An aspartate on a strand of the target, with other aspartates nearby, gives this site a distinctly acidic patch beside its hydrophobic surfaces. The target is a bacterial polymerase nucleotidyl transferase domain-containing protein, and the binder is a nanobody. Every structure and binding effect here is inferred by computation, not observed.

Target: MANPLLDIPPDHLQIVRYILQKHVPQYEVWAFGSRVKGTTKKYSDLDLCVISDSPLDFSIVGAMADDFSDSDLPWKVDIVDWATTSESFRKIIEHNKVVVQQRQI

Starting nanobody: QVQLVESGGGLVQPGGSLRLSCAASGSVDRRWLMGWYRQAPGKQRELVAHIDYYGLTNYADSVKGRFTISRDNAKNTVYLQMNSLKPEDTAVYYCNEFSKRRRGGSGYLYEFIESWGQGTQVTVSS

The predicted pose of the binder on its target:
Amino acid sequence: MANPLLDIPPDHLQIVRYILQKHVPQYEVWAFGSRVKGTTKKYSDLDLCVISDSPLDFSIVGAMADDFSDSDLPWKVDIVDWATTSESFRKIIEHNKVVVQQRQI
Amino acid sequence: QVQLVESGGGLVQPGGSLRLSCAASGSVDRRWLMGWYRQAPGKQRELVAHIDYYGLTNYADSVKGRFTISRDNAKNTVYLQMNSLKPEDTAVYYCNEFSKRRRGGSGYLYEFIESWGQGTQVTVSS
């Protein structure tokens, strides 16, 4: 069950989960940033981190970004991959995150 | 390249006040998190305070109620108002930033870049 502190309407969250499941079903995905911290503005970005072991394939990221752009979501979704994230920033993400997708094997 | 320039440090008596400023420059998509760390001689660098783009703050317990962090997004500047200063606040204070920037070539991925200033000395002399 996702942490209830994620500040996204349920219908929008369902869109996010659908797109993530379509493109990166094998990865755990975390939300972080303003929508987890409770300081959300109406159009604040959604920051997502894909918990990858190696840099994500450009074609996968591109297709996923196109789906987010074509969706009814009224704000931008910014994708960060874990594999290329520095250790110092990883600690920041880990401190205040919500799991939005569990890894599927 | 991100550059951070601190100012406002100096010598002050116990109970006094100082205001630190840190001006950020360089092309980024967003200065996502700005803050202050400090390091006293022989000690590890420690977080003093940080503030995100939307104004959410976090303070070390040792400074709560005495220090206030703020930012001016139009000026790309973060401030630390330090009141009721104590000798144990003596340290080099470093400005720190995590900025969000679109990765080159991809256009769809973001990266977070950590940057540090050169530091400014604060000395609280009894």
């Amino acid at each position: 069950m996702a942490n209830p502190l994620l500040d996204i309407p349920p219908d929008h969250l369902q869109i996010v989960r659908y797109i993530l499941q379509k493109h990166v079903p094998q990865y755990e995905v975390w939300a972080f940033g303003s929508r987890v911290k409770g300081t959300t503005k109406k159009y604040s970005d959604l920051d997502l981190c894909v918990i990858s072991d190696s840099p994500l394939d450009f074609s996968i990221v591109g297709a996923m970004a196109d789906d987010f752009s074509d969706s009814d979501l009224p704000w931008k979704v910014d994708i960060v991959d874990w594999a290329t994230t520095s250790e110092s920033f990883r600690k920041i993400i880990e401190h205040n995150k919500v799991v939005v997708q569990q890894r599927q094997i | 390249q991100v550059q951070l320039v601190e100012s406002g440090g100096g010598l002050v008596q116990p109970g006094g006040s100082l205001r630190l400023s840190c001006a950020a420059s360089g092309s980024v998509d967003r200065r996502w998190l700005m803050g202050w760390y400090r390091q006293a001689p022989g000690k590890q660098r420690e977080l003093v305070a940080h503030i995100d783009y939307y104004g959410l703050t976090n303070y070390a317990d040792s400074v709560k109620g005495r220090f206030t962090i703020s930012r001016d997004n139009a000026k790309n500047t973060v401030y630390l108002q330090m009141n009721s200063l104590k000798p144990e606040d003596t340290a080099v204070y470093y400005c720190n930033e995590f900025s969000k920037r679109r990765r080159g070539g991809s256009g769809y991925l973001y990266e977070f870049i950590e940057s540090w200033g050169q530091g400014t000395q604060v000395t609280v002399s009894s």

Numbering is sequential along each chain, not by an antibody scheme. All changes are in the nanobody, and each mutant is built on and compared with the incumbent, the best design so far.

## Arg103Pro and Tyr110Leu

In CDR3, Arg103 forms a salt bridge with target Asp81, while Tyr110 rests on target Asp78 and hydrogen-bonds, backbone to backbone, with target Ile79. The mutant is predicted to bind worse. Pro103 makes no lasting contact and Leu110 loses the backbone bond; either could be responsible.

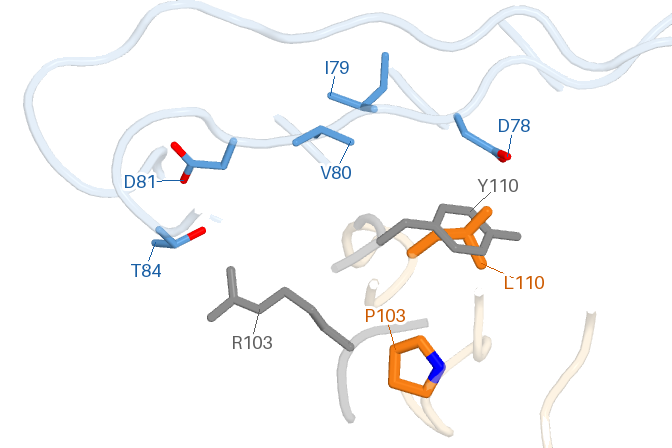
Arg103Pro and Tyr110Leu near target Asp78, Ile79 and Asp81, with old side chains gray, new ones orange and target residues blue. These views use one predicted model apiece and draw its polar contacts as dashes; the text counts only contacts that most of the models share.

## Leu109Asn and Glu114Tyr

Leu109 lies against target Val61 and Ile79, and Glu114 hydrogen-bonds to target Ser88. Predicted affinity decreases sharply, and the complex cannot be modelled reliably. A polar amide probably suits that hydrophobic patch poorly, though Tyr114 may contribute.

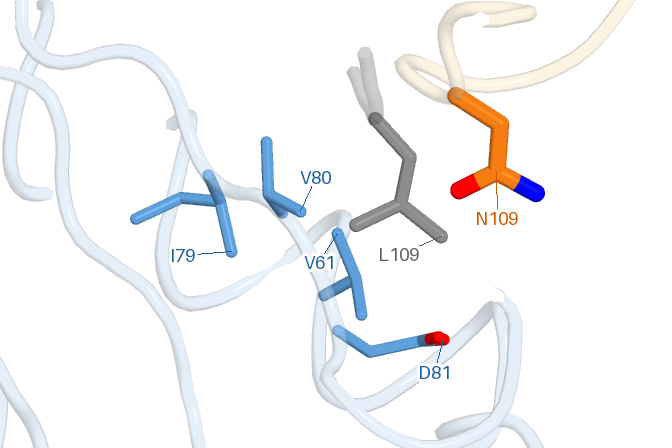
Leu109Asn laid onto the incumbent's pose, near target Val61 and Ile79.

## Tyr54Arg and Leu56Pro

In CDR2, Tyr54 touches target Ser34, Lys41 and Ser44, and Leu56 touches target Lys37 and Thr39. These changes are expected to hurt. Pro56 disengages and Arg54 loses target Ser34. Placing a positive charge beside a lysine may add to the cost.

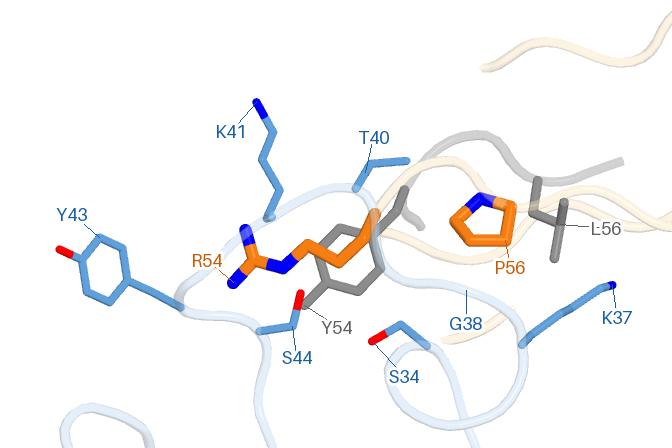
Tyr54Arg and Leu56Pro near target Ser34, Lys37, Lys41 and Ser44.

## Phe98His and Gly105Pro

Phe98 sits against Ser88, Phe89 and Ile92 of a target helix, while Gly105 grazes target Phe58. The pair is computed to be strongly unfavorable, with no dependable binding arrangement. Histidine may be too polar here, or proline may distort CDR3.

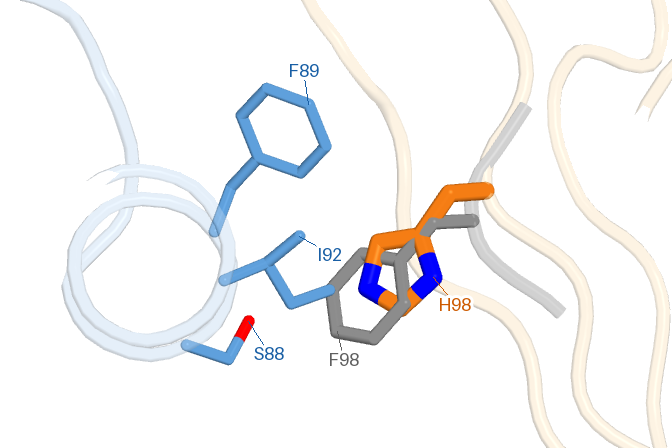
Phe98His near target Ser88, Phe89 and Ile92.

## Phe98Tyr, Leu109Met and Phe112Val

Phe98 and Leu109 cover the hydrophobic patches just described, and Phe112 meets target Phe32, Val80 and Phe89. Predicted binding is reduced. Tyr98 adds a hydrogen bond to target Ser88 and Met109 keeps leucine's partners, but Val112 no longer reaches target Phe32. Nanobody Trp32 also loses contacts, suggesting that the smaller valine loosens an aromatic cluster.

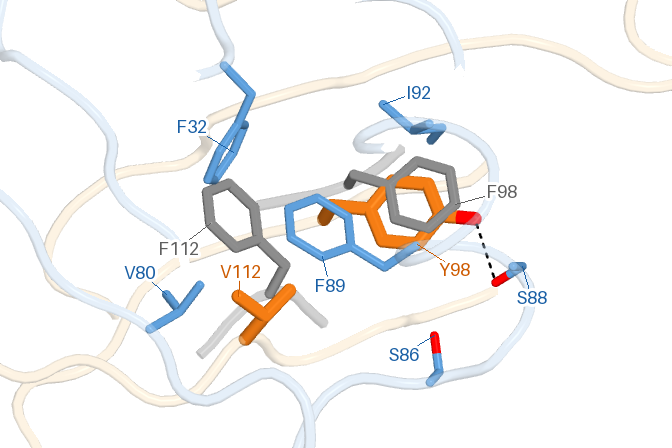
Phe98Tyr and Phe112Val near target Phe32, Val80, Ser88 and Phe89.

## Trp32Arg and Gly105Val

Trp32 in CDR1 nestles against target Phe32, Gly33, Phe89 and Ile92 and hydrogen-bonds to target Asp47; Gly105 is peripheral. This mutant is predicted to bind worse. Neither new residue holds a contact. Despite the nearby acid, arginine seems a poor substitute for tryptophan's broad ring.

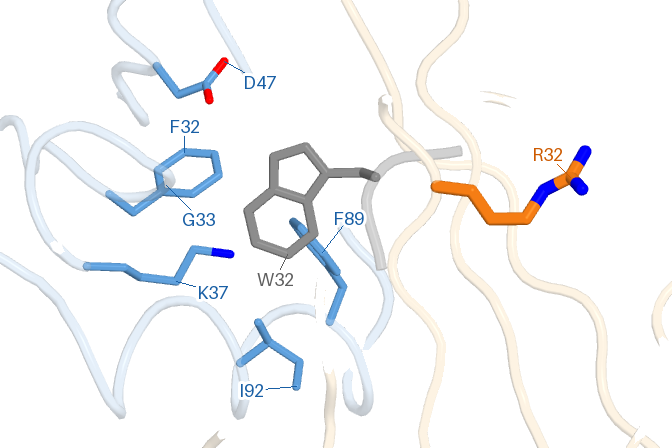
Trp32Arg near target Phe32, Asp47, Phe89 and Ile92.

## Asp52Asn and Tyr54Lys

Asp52 pairs with target Lys37, and Tyr54 leans on target Ser34, Lys41 and Ser44. Predicted affinity decreases. Neutral Asn52 gives up the salt bridge, and Lys54 loses target Ser34. Both changes make CDR2 more positive, which probably clashes with the target's lysines.

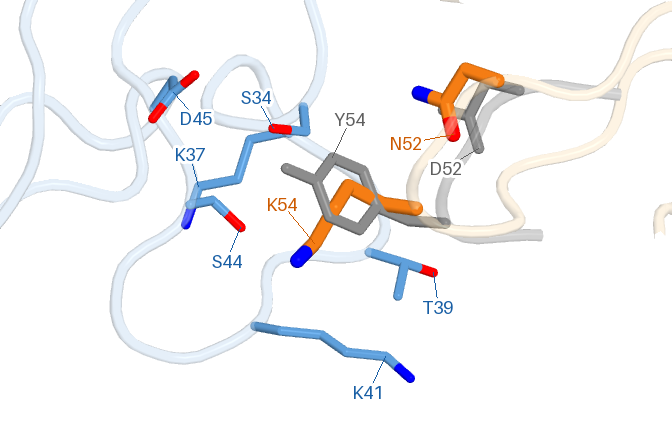
Asp52Asn and Tyr54Lys near target Ser34, Lys37 and Lys41.

## Arg30Ile and Tyr110Trp

Arg30 in CDR1 forms a salt bridge with target Asp45, while Tyr110 lies along target Asp78 and Ile79. The combination is computed to be unfavorable. Trp110 keeps the backbone bond and adds a hydrogen bond to target Asp78, but Ile30 falls out of contact. The lost charge pair is a plausible cause, as is tryptophan's bulk.

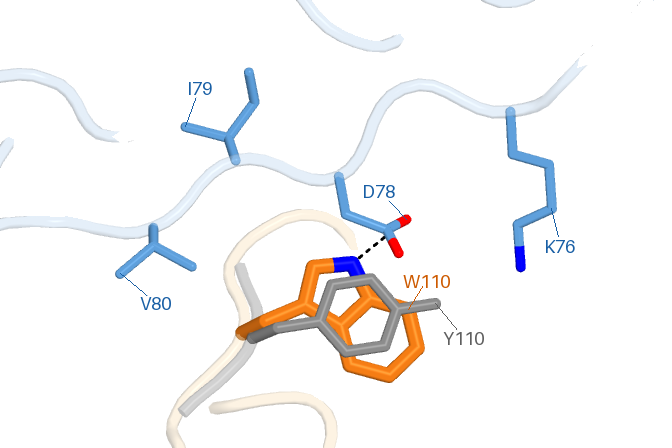
Tyr110Trp near target Asp78 and Ile79.

## Phe98Gly and Lys100Phe

Phe98 covers the target helix, and Lys100 reaches into the acidic patch of target Asp45, Asp47 and Asp78. Predicted binding is greatly reduced, and no credible complex emerges. Removing both a hydrophobic ring and the patch's countercharge probably costs too much, though their shares cannot be separated.

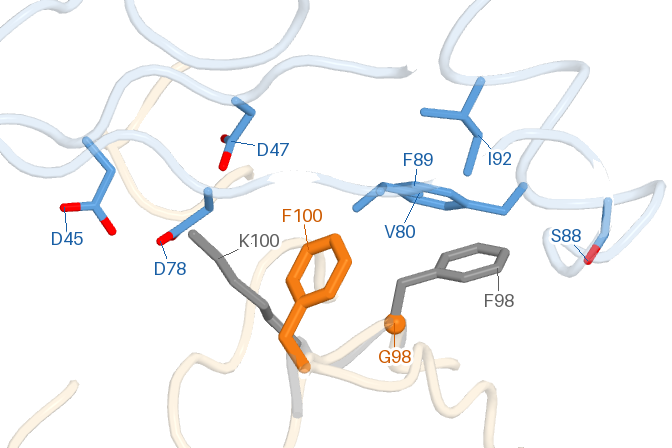
Phe98Gly and Lys100Phe laid onto the incumbent's pose, near target Asp45, Asp47, Asp78 and Phe89.

## Tyr54Leu and Tyr110Asp

Tyr54 spans target Ser34, Lys41 and Ser44; Tyr110 rests on target Asp78. Replacing these rings is expected to hurt. Leu54 retains only target Lys41. Asp110 loses the backbone bond and sets its negative charge beside target Asp78, where repulsion is likely.

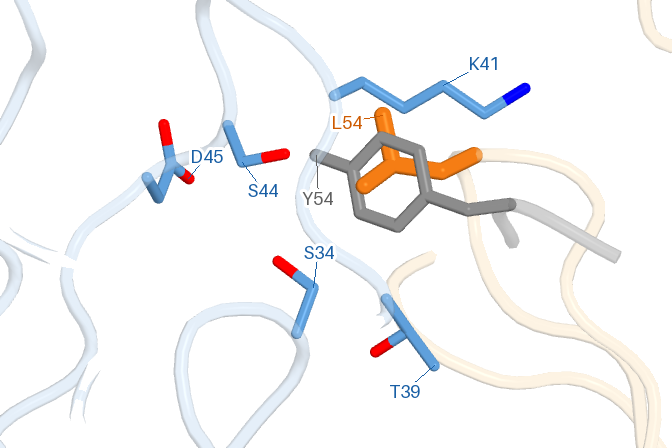
Tyr54Leu near target Ser34, Lys41 and Ser44.

## Leu56Gly and Tyr108Gly

Leu56 contacts target Lys37 and Thr39, and Tyr108 lies on target Gly62 and Ala65. The mutant is predicted to bind better and becomes the incumbent. Gly56 only brushes the target, but Gly108 gains a backbone hydrogen bond with target Ile79, and nanobody Leu109 now reaches target Phe58. Glycine may let CDR3 settle closer to the target strand, although neither change is tested alone.

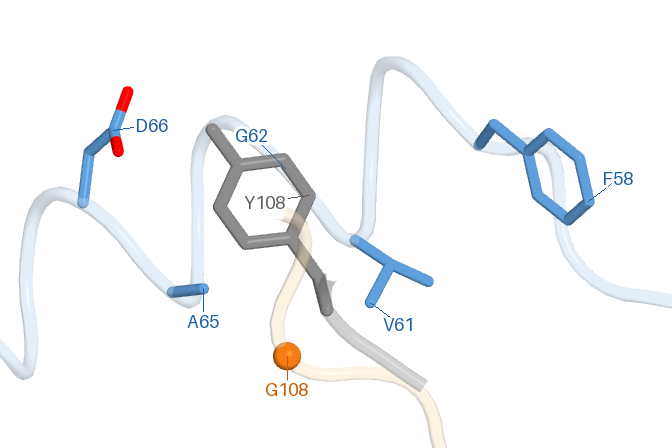
Tyr108Gly near target Phe58, Val61, Gly62 and Ala65.

## Gly56Thr and Leu109Met

Gly56 skims target Thr39, while Leu109 now contacts target Phe58, Ile79 and Val80. Predicted affinity decreases. Met109 trades target Phe58 for target Leu56, Val61 and Asp81, and nanobody Asp52 loses a hydrogen bond to target Thr39. Methionine's wider reach brings no evident benefit, and the contacts leave the cause unclear.

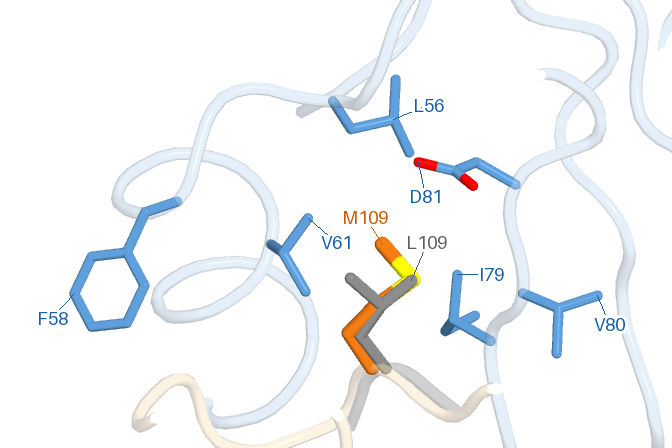
Leu109Met near target Leu56, Phe58, Val61 and Ile79.

## Phe98Tyr and Leu109Arg

Phe98 rests on target Phe89 and Ile92, and Leu109 occupies the patch around target Ile79. This mutant is predicted to bind far worse, with no trustworthy model of the complex. Tyr98 fitted in an earlier model, so suspicion falls on arginine's charge among hydrophobic residues.

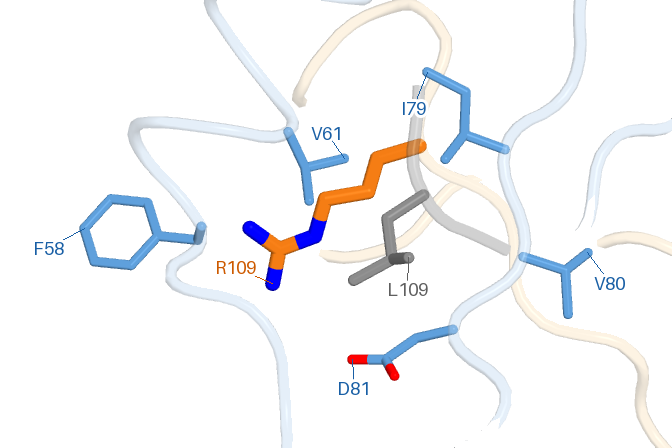
Leu109Arg near target Phe58, Val61, Ile79 and Val80.

## Gly107Arg and Tyr110Phe

Gly107 hardly meets target Ala65. Tyr110 keeps its contacts with target Asp78 and Ile79 and, in this incumbent, hydrogen-bonds to target Lys76. Predicted binding is improved, and both changes carry forward. Arg107 forms a salt bridge with target Asp66 and a hydrogen bond to the backbone of target Gly62, while Phe110 gives up only the lysine bond. The new grip on this helix probably explains the gain.

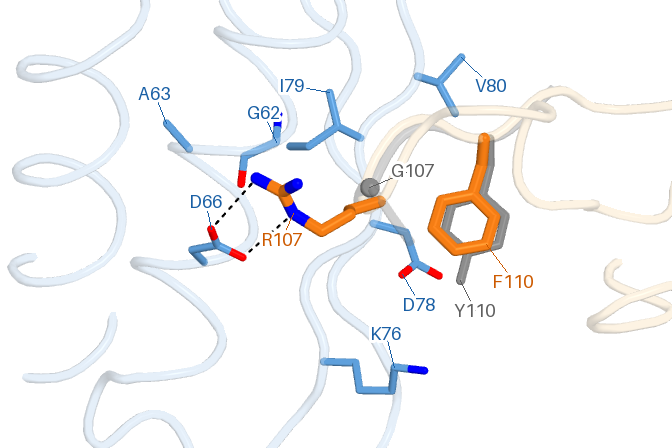
Gly107Arg and Tyr110Phe near target Gly62, Asp66, Lys76 and Asp78.

## Val28Thr, Phe98Tyr and Ser99Arg

Val28 and Ser99 have no stable target partners, while Phe98 touches target Ser88, Phe89 and Ile92. The set is computed to be favorable and yields a new incumbent. Tyr98 hydrogen-bonds to target Ser88 while keeping its hydrophobic contacts, and nanobody Leu33 reaches target Ile92. The hydroxyl may help, but Tyr98 also appears in losing mutants, and Thr28 and Arg99, still out of contact, could act indirectly.

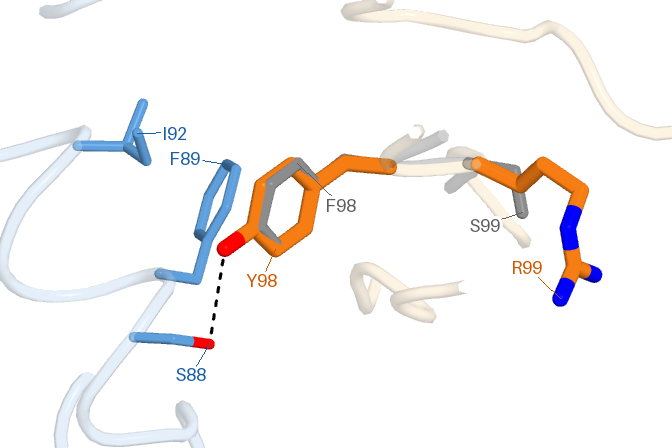
Phe98Tyr and Ser99Arg, with target Ser88, Phe89 and Ile92.

## Asp52Glu, Gly104Leu and Phe110Tyr

Asp52 bonds with target Lys37 and Thr39, Gly104 grazes target Phe58, and Phe110 lies along target Asp78 and Ile79. Predicted binding is essentially unchanged, so the incumbent stays. Glu52 preserves its bonds, Leu104 remains peripheral, and Tyr110 regains target Lys76. These conservative or peripheral changes seem tolerated, unless their effects cancel.

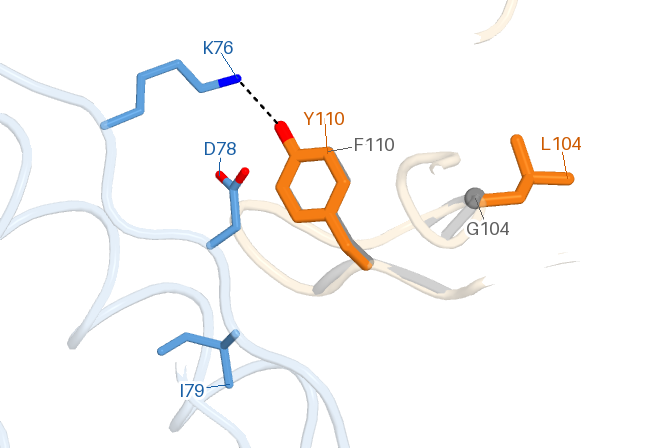
Gly104Leu and Phe110Tyr, with target Lys76, Asp78 and Ile79.

## What the target wants

The best design carries Val28Thr, Leu56Gly, Phe98Tyr, Ser99Arg, Gly107Arg, Tyr108Gly and Tyr110Phe. It is predicted to bind far better than the starting nanobody, with a confidently modelled interface.

Best design: QVQLVESGGGLVQPGGSLRLSCAASGSTDRRWLMGWYRQAPGKQRELVAHIDYYGGTNYADSVKGRFTISRDNAKNTVYLQMNSLKPEDTAVYYCNEYRKRRRGGSRGLFEFIESWGQGTQVTVSS

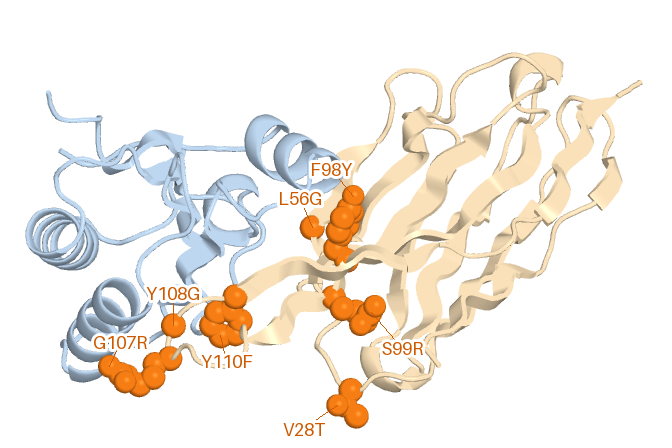
The whole complex, with the target pale blue, the nanobody pale orange and side chains that differ from the start as orange spheres.

Since changes come in groups, individual preferences are inferences. The predictions favor nanobody aromatics Trp32, Tyr98 and Phe112 around target Phe32, Phe89 and Ile92, and Leu109 on the hydrophobic patch at target Phe58 and Ile79. Flexible Gly108 and a phenylalanine or tyrosine at nanobody position 110 support backbone pairing with target Ile79.

They also favor matched charges: nanobody Lys100 among the target's aspartates, Arg107 facing target Asp66, and an acid at nanobody position 52 facing target Lys37. Tyrosine suits nanobody position 54, while position 56 needs no side chain.

The modelled losses argue against polar or charged residues at nanobody position 109, shrinking the aromatic anchors, removing salt bridges, and placing like charges beside target Lys41 or Asp78.